# Side-chain swaps in a minibinder against a Moritella orphan protein

The target was an orphan protein from an unclassified Moritella, possibly a single domain of it.

Target sequence: MTIQNILLLITIATLTACSTPEEQSTYAYQHYKEQYIQFANILTECGNKRKKTLSDSTIDILKTLPQDSIEGFGHVINLADRKCMANIYRDFMESLLLAEVENYKNGHSVIEHELLIIKKIQFMDLYLPAKRKFEHLPADTQKALLSIQEMQEPFDGLDALERAWPKIYGVE

Starting binder: SSPLVDIIKNQLYYQLFYNFFSSDDPDGRFDDDDVDDIDELIKILKEYSDDREDVERVRELVKALAKLPRSERIKLIREFFKII

Folding the sequences together gives this model.
Amino acid sequence: MTIQNILLLITIATLTACSTPEEQSTYAYQHYKEQYIQFANILTECGNKRKKTLSDSTIDILKTLPQDSIEGFGHVINLADRKCMANIYRDFMESLLLAEVENYKNGHSVIEHELLIIKKIQFMDLYLPAKRKFEHLPADTQKALLSIQEMQEPFDGLDALERAWPKIYGVE
Amino acid sequence: SSPLVDIIKNQLYYQLFYNFFSSDDPDGRFDDDDVDDIDELIKILKEYSDDREDVERVRELVKALAKLPRSERIKLIREFFKII
Repeated sequence: MTIQNILLLITIATLTACSTPEEQSTYAYQHYKEQYIQFANILTECGNKRKKTLSDSTIDILKTLPQDSIEGFGHVINLADRKCMANIYRDFMESLLLAEVENYKNGHSVIEHELLIIKKIQFMDLYLPAKRKFEHLPADTQKALLSIQEMQEPFDGLDALERAWPKIYGVE
Repeated sequence: SSPLVDIIKNQLYYQLFYNFFSSDDPDGRFDDDDVDDIDELIKILKEYSDDREDVERVRELVKALAKLPRSERIKLIREFFKII
């Protein structure tokens, strides 16, 4: 065995010990798919919790607040849902980013049509716009809304609005 | 229903609360551009949902919502949330 043949064998062995770009992309994509299922499951669970109506005592508290409190409801609903989803939401968003980063590095696009749809939906996110509306409320109103215990978990937002401000949203 | 349909419906719920429950236009109508994301979500939902009659009802409700003052929109949104 010549020195050149030994060097070639060492080079080949070194290359085969490293993961290929396609293996790294497949791993990131499989990780994303696992998180996607977990995310869909928690969305369903938390969405079912939104069917819970608030107690009359909580509605009475809402009636004491300024009508402009309506502007903060989107943020309150978002916070309750984010607490319900907990780390599963963040883990899913991270997995989506990691899959895109690995695809970009490797010259692959993510092929699955549903992944492209999921990305488009995430670009419609309203968390920060809704938070901005909430932050324009008086500080005492912000504190009151965030202190309501029943609104720390998902609740029926439409029922709450109709009952607290019936002249604007109400049933006749 | 499929995981994708559930994700679409959940996003549509947030869009409705953000766009239709605002006090900054209490008796007016919102701009057609304010519903562009809602229209896109309905289009995607139509492609993936098994119940096309319900999706067409949702589309009709959103068109009506865009033209109504806020006091009338709540009644239609209640019907919409029964579907999703």

No binder here was made or tested; all structures and binding effects were computed.

## Leucine 4 to phenylalanine

Predicted affinity following this swap turned out lower. In the binder's first helix, Leu4 had rested against target Glu114, Ile117 and Ile118. Phe4 kept those neighbors but lost a backbone hydrogen bond to target Tyr36, and binder Ile7 left target Ile121. The ring probably crowded the site, and the starting design remained the template.

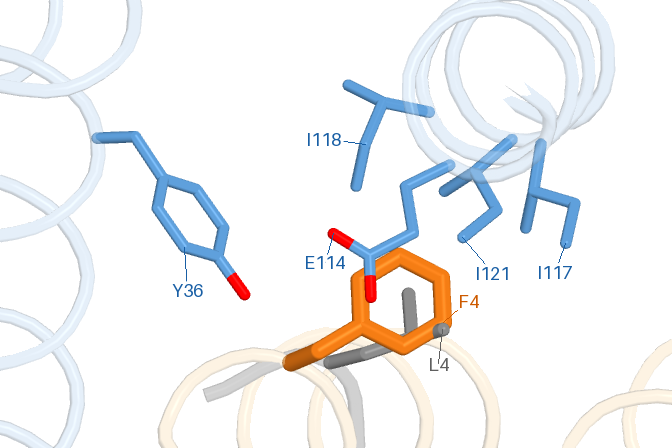
Leucine 4 to phenylalanine near target Tyr36, Ile117 and Ile118, with the old side chain gray, the new one orange and target residues blue. In every panel, a dashed line is a polar contact in that particular model; the discussion ignores those that don't recur across predictions.

## Leucine 41 to glutamine, tyrosine 48 to valine

This pair was classed as strongly affinity-reducing in the prediction. On the second helix, Leu41 had packed against target Met124, while Tyr48 grazed target His113 and Ile117. The variant had no reliable bound arrangement. Lost hydrophobic packing or a disturbed helix could have been responsible, but neither swap was isolated.

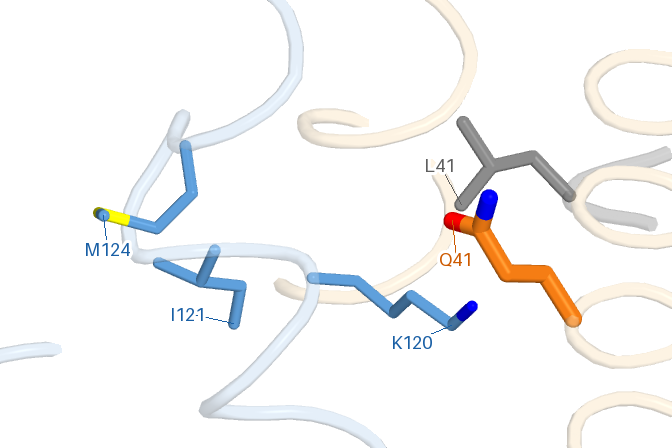
Leucine 41 to glutamine beside target Lys120, Ile121 and Met124.

## Glutamine 11 to tyrosine

With this swap, the modelled binder held the target far less firmly. Gln11 had touched target Ile121 and hydrogen-bonded to the backbone of Met124. Tyr11 reached target Ile121 and Asp125 without that bond, and binder Arg70 lost target Ile168 and Tyr169. A flexible amide apparently fitted better than a rigid ring.

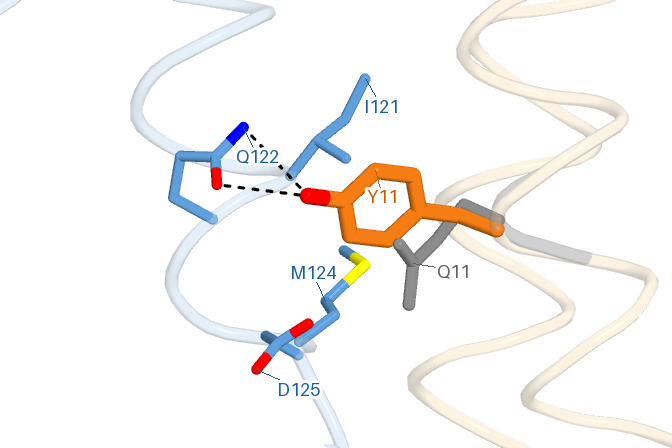
Glutamine 11 to tyrosine near target Ile121, Met124 and Asp125.

## Asparagine 10 to phenylalanine, isoleucine 44 to valine

Predicted affinity for this variant went down. Phe10 packed against target Leu43, Arg50 and Met85 but could not reproduce the hydrogen bond from Asn10 to Arg50. Val44 still touched target Ile117. The missing bond was a plausible cause, although the shorter valine may have contributed.

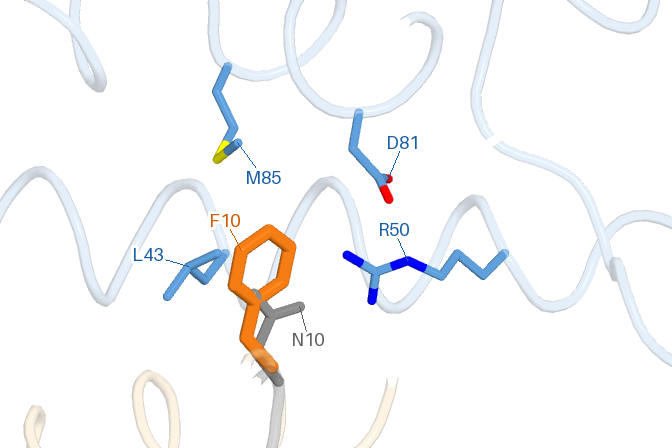
Asparagine 10 to phenylalanine near target Leu43, Arg50 and Met85.

## Serine 22 to lysine

Computed affinity turned out essentially unchanged. This loop position traded a hydrogen bond to target Glu71 for one from its backbone to target Lys133. The exchange seemed even, and the starting design stayed as the template.

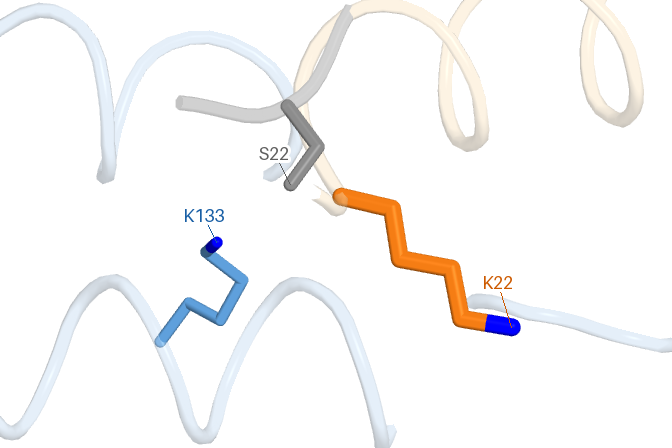
Serine 22 to lysine near target Lys133, with the old binder laid onto the new pose.

## Phenylalanine 17 to glutamate, phenylalanine 21 to threonine

The prediction classed this variant as strongly affinity-enhancing, and it became the template. Both rings had packed against target Leu158 and Leu161, among other residues. Glu17, in the first helix, retained target Ile77 and Leu158. Thr21, in the following loop, settled against target Gly74 and made a backbone hydrogen bond to Lys133.

Binder Ile7, Gln11 and Tyr13 also gained packing. Removing bulk may have let the helix seat better, though the credit belonged to the pair.

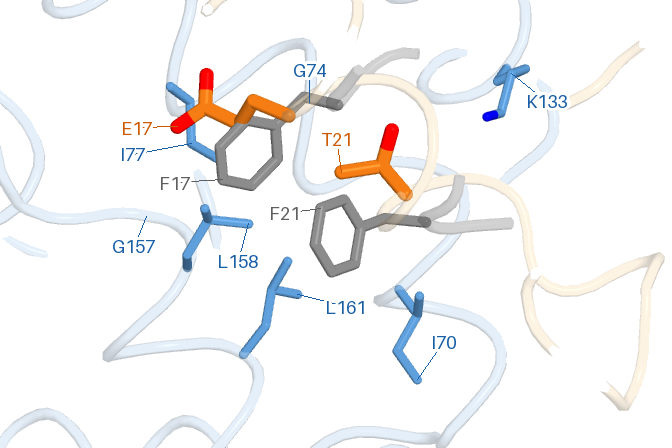
Phenylalanine 17 to glutamate and phenylalanine 21 to threonine near target Gly74, Ile77, Lys133 and Leu158.

## Glutamate 40 to methionine

The modelled binder held the target about as firmly as the template did. Met40 replaced the second helix's salt bridge to target Lys120 with packing and kept target Met124. The charge seemed dispensable, but the swap was not retained.

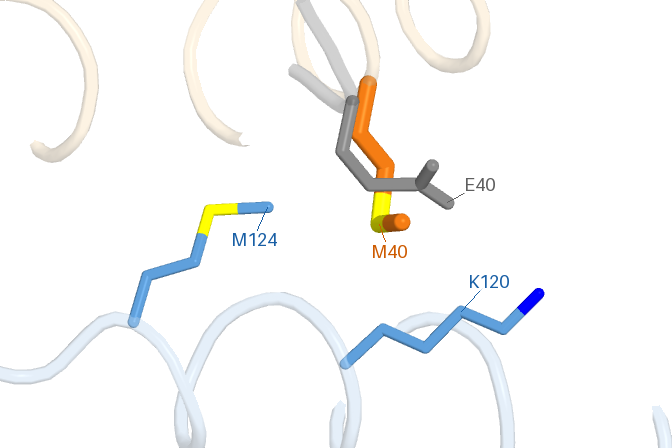
Glutamate 40 to methionine beside target Lys120 and Met124.

## Threonine 21 to aspartate

Predicted affinity fell sharply. Asp21 kept the backbone bond to target Lys133, touched Phe73 and hydrogen-bonded to the backbone of Gly74. Binder Ile7 and Tyr13, however, lost their recently gained packing. Placing a carboxylate against this largely nonpolar surface probably cost more than the new bond returned.

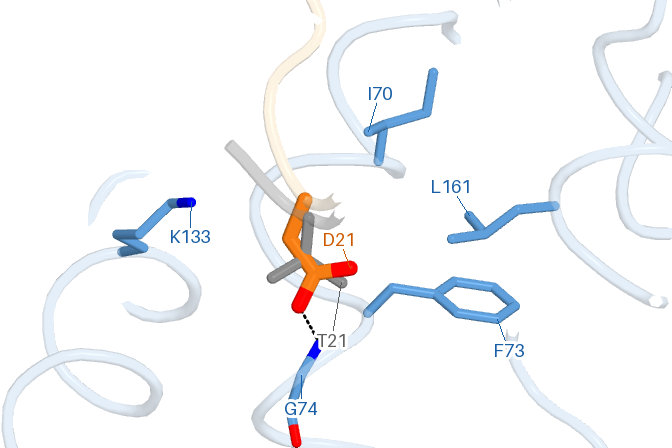
Threonine 21 to aspartate near target Phe73, Gly74 and Lys133.

## Proline 3 to glutamate, phenylalanine 20 to tryptophan

Computed affinity following these swaps was much lower. Near the start of the first helix, Glu3 touched target Ala40 in place of Tyr36 and Ile37. At the other end, Trp20 still lay against target Leu158 and Tyr169 but lost the backbone hydrogen bond Phe20 had made to Tyr169. Either change could have unsettled the helix.

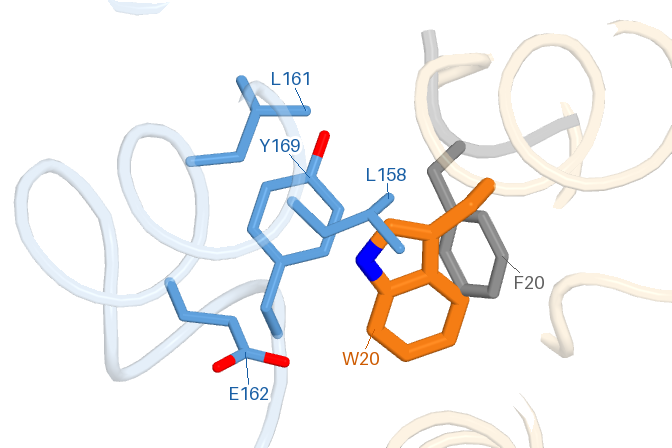
Phenylalanine 20 to tryptophan near target Leu158, Leu161 and Tyr169.

## Phenylalanine 20 to tryptophan, arginine 78 to asparagine

This combination was predicted to be strongly affinity-reducing. Arg78, on the fourth helix, had formed salt bridges with target Asp156 and Asp159, whereas Asn78 only brushed target Leu158. Trp20 spread to target Pro166 and Lys167, the binder shifted, and its Leu4 and Asn10 lost their hydrogen bonds. Both variants containing Trp20 fared badly, casting suspicion on the larger ring without isolating it.

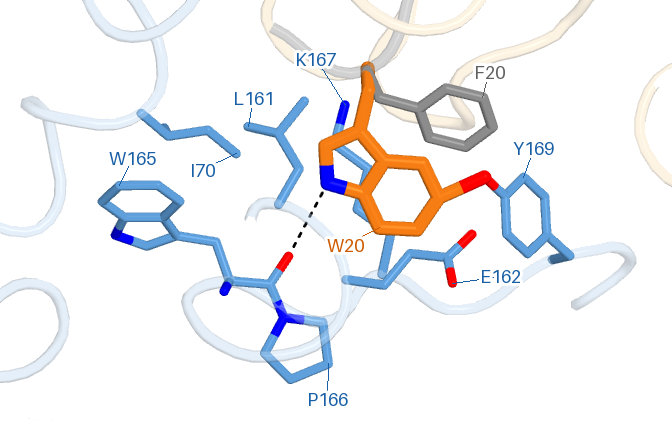
Phenylalanine 20 to tryptophan near target Trp165, Pro166, Lys167 and Tyr169.

## Proline 3 to tryptophan

With this swap, the binder was expected to hold the target less firmly. Trp3 kept target Tyr36 and Ile37 and added Ala40, but binder Gln11 lost its bond to the target Met124 backbone. Compact proline, well suited to the start of a helix, may have positioned this end better.

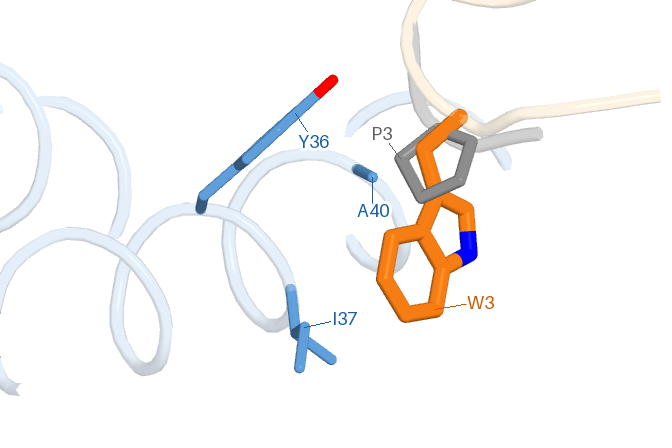
Proline 3 to tryptophan against target Tyr36, Ile37 and Ala40.

## Isoleucine 77 to valine

Predicted affinity stayed about the same. Both branched side chains packed against target Leu158 from the fourth helix, so the extra carbon seemed to matter little. The template kept isoleucine.

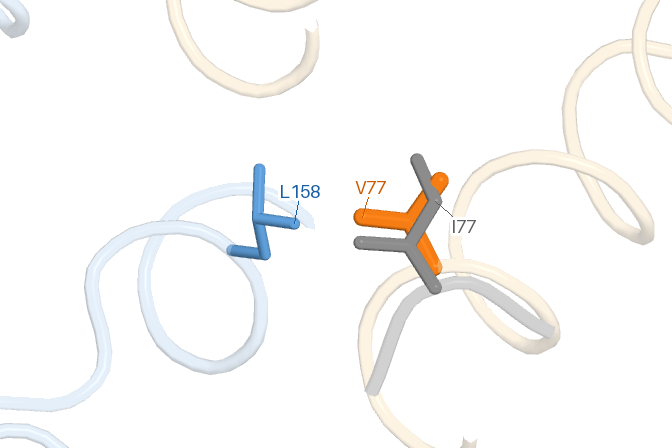
Isoleucine 77 to valine beside target Leu158.

## Glutamate 40 to isoleucine

Modelled affinity turned out roughly unchanged. Ile40 kept target Met124 and gave up the salt bridge to Lys120. Like methionine, it suggested a tolerant position, and glutamate stayed in the template.

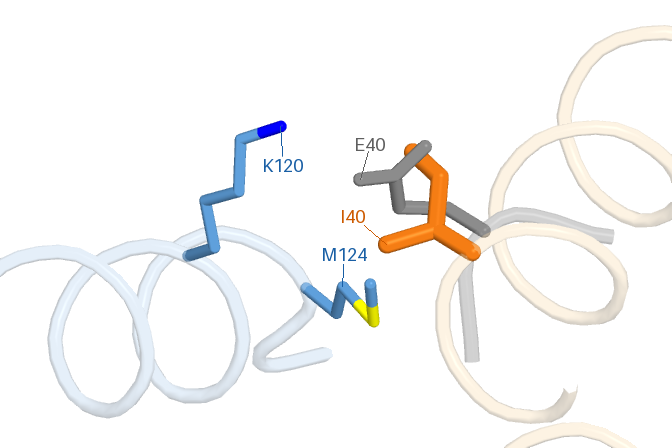
Glutamate 40 to isoleucine beside target Lys120 and Met124.

## Phenylalanine 81 to asparagine

This swap was classed as affinity-enhancing in the prediction and was carried into the template. Phe81, near the end of the fourth helix, had no lasting target contact in the preceding template. Asn81 hydrogen-bonded to target Arg50, and binder Arg70 gained a bond to the target Ile168 backbone. These gains apparently outweighed the hydrogen bonds lost by binder Tyr14 and Gln15.

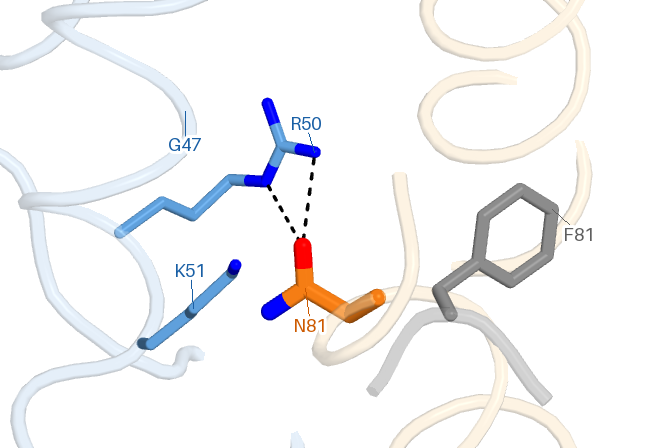
Phenylalanine 81 to asparagine near target Gly47, Arg50 and Lys51.

## Tyrosine 14 to lysine, aspartate 50 to proline

The modelled variant held the target about as firmly as the template, which was kept. Tyr14 had only skimmed the target, while Lys14 formed a salt bridge with target Asp81 and a hydrogen bond with Asn78. Binder position 50, in a loop, made no stable contact either way. The contacts did not explain why the new bonds brought no gain.

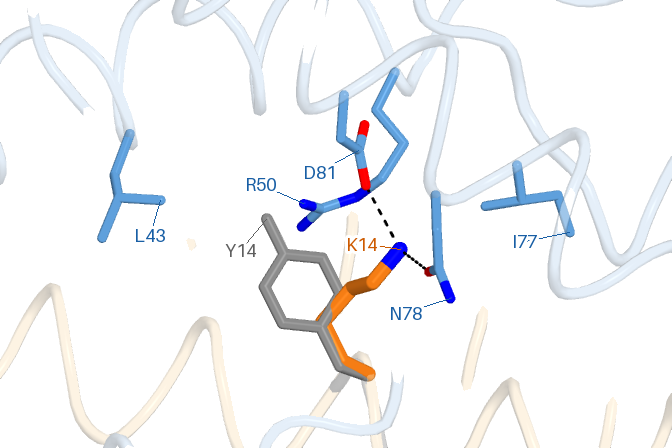
Tyrosine 14 to lysine near target Asn78 and Asp81.

## Asparagine 10 to aspartate

Predicted affinity went down, and the swap was dropped. Asp10 still packed against target Leu43 and turned the hydrogen bond with Arg50 into a salt bridge. Stripping water from a charge beside leucine may have been too costly. Together with the Phe10 variant, this suggested a site suited to a neutral polar group.

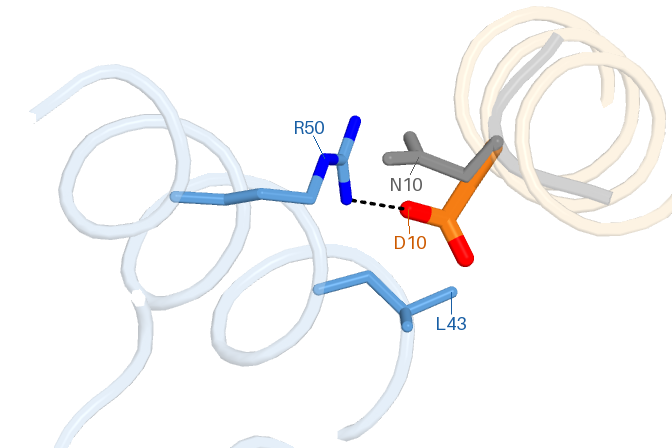
Asparagine 10 to aspartate beside target Leu43 and Arg50.

## The resulting design

The best design carried phenylalanine 17 to glutamate, phenylalanine 21 to threonine and phenylalanine 81 to asparagine. Its predicted binding was far better than that of the starting binder, with a confidently modelled interface.

Final binder: SSPLVDIIKNQLYYQLEYNFTSSDDPDGRFDDDDVDDIDELIKILKEYSDDREDVERVRELVKALAKLPRSERIKLIREFNKII

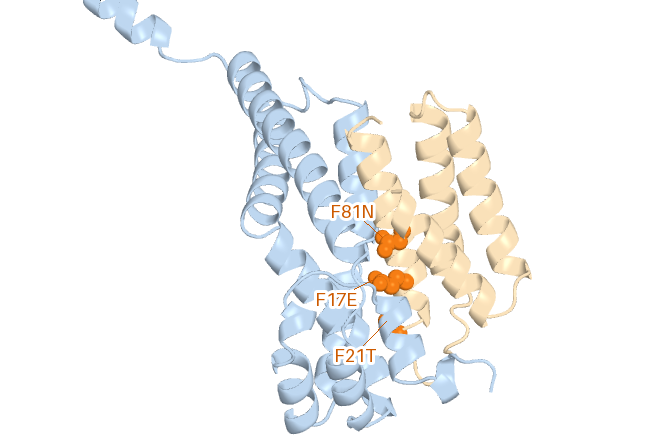
The whole final complex, with the target pale blue, the binder pale orange and side chains differing from the start as orange spheres.

## What the predictions favored

The binder's first helix carried much of the interface. The predictions favored compact nonpolar Pro3 and Leu4, which with Ile7 covered the target patch around Tyr36, Leu43, Ile117 and Ile121. They also favored neutral amides: binder Asn10 and Asn81 at target Arg50, and Gln11 at target Ile121 and Met124. Binder Glu17 with small, uncharged Thr21 was preferred to two phenylalanines along target Gly74, Ile77 and Leu158.

Binder Phe20 on target Leu158 and Tyr169, Leu41 on target Met124, Tyr48 by target His113, and Arg78 between target Asp156 and Asp159 all looked worth keeping, although each was changed only alongside another swap. Binder positions 22, 40 and 77 tolerated the alternatives tried.

The predictions disfavored aromatic rings at binder positions 3, 4 and 11, and aspartate at 10 or 21. Extra contacts or a new salt bridge did not by themselves improve a design against this target.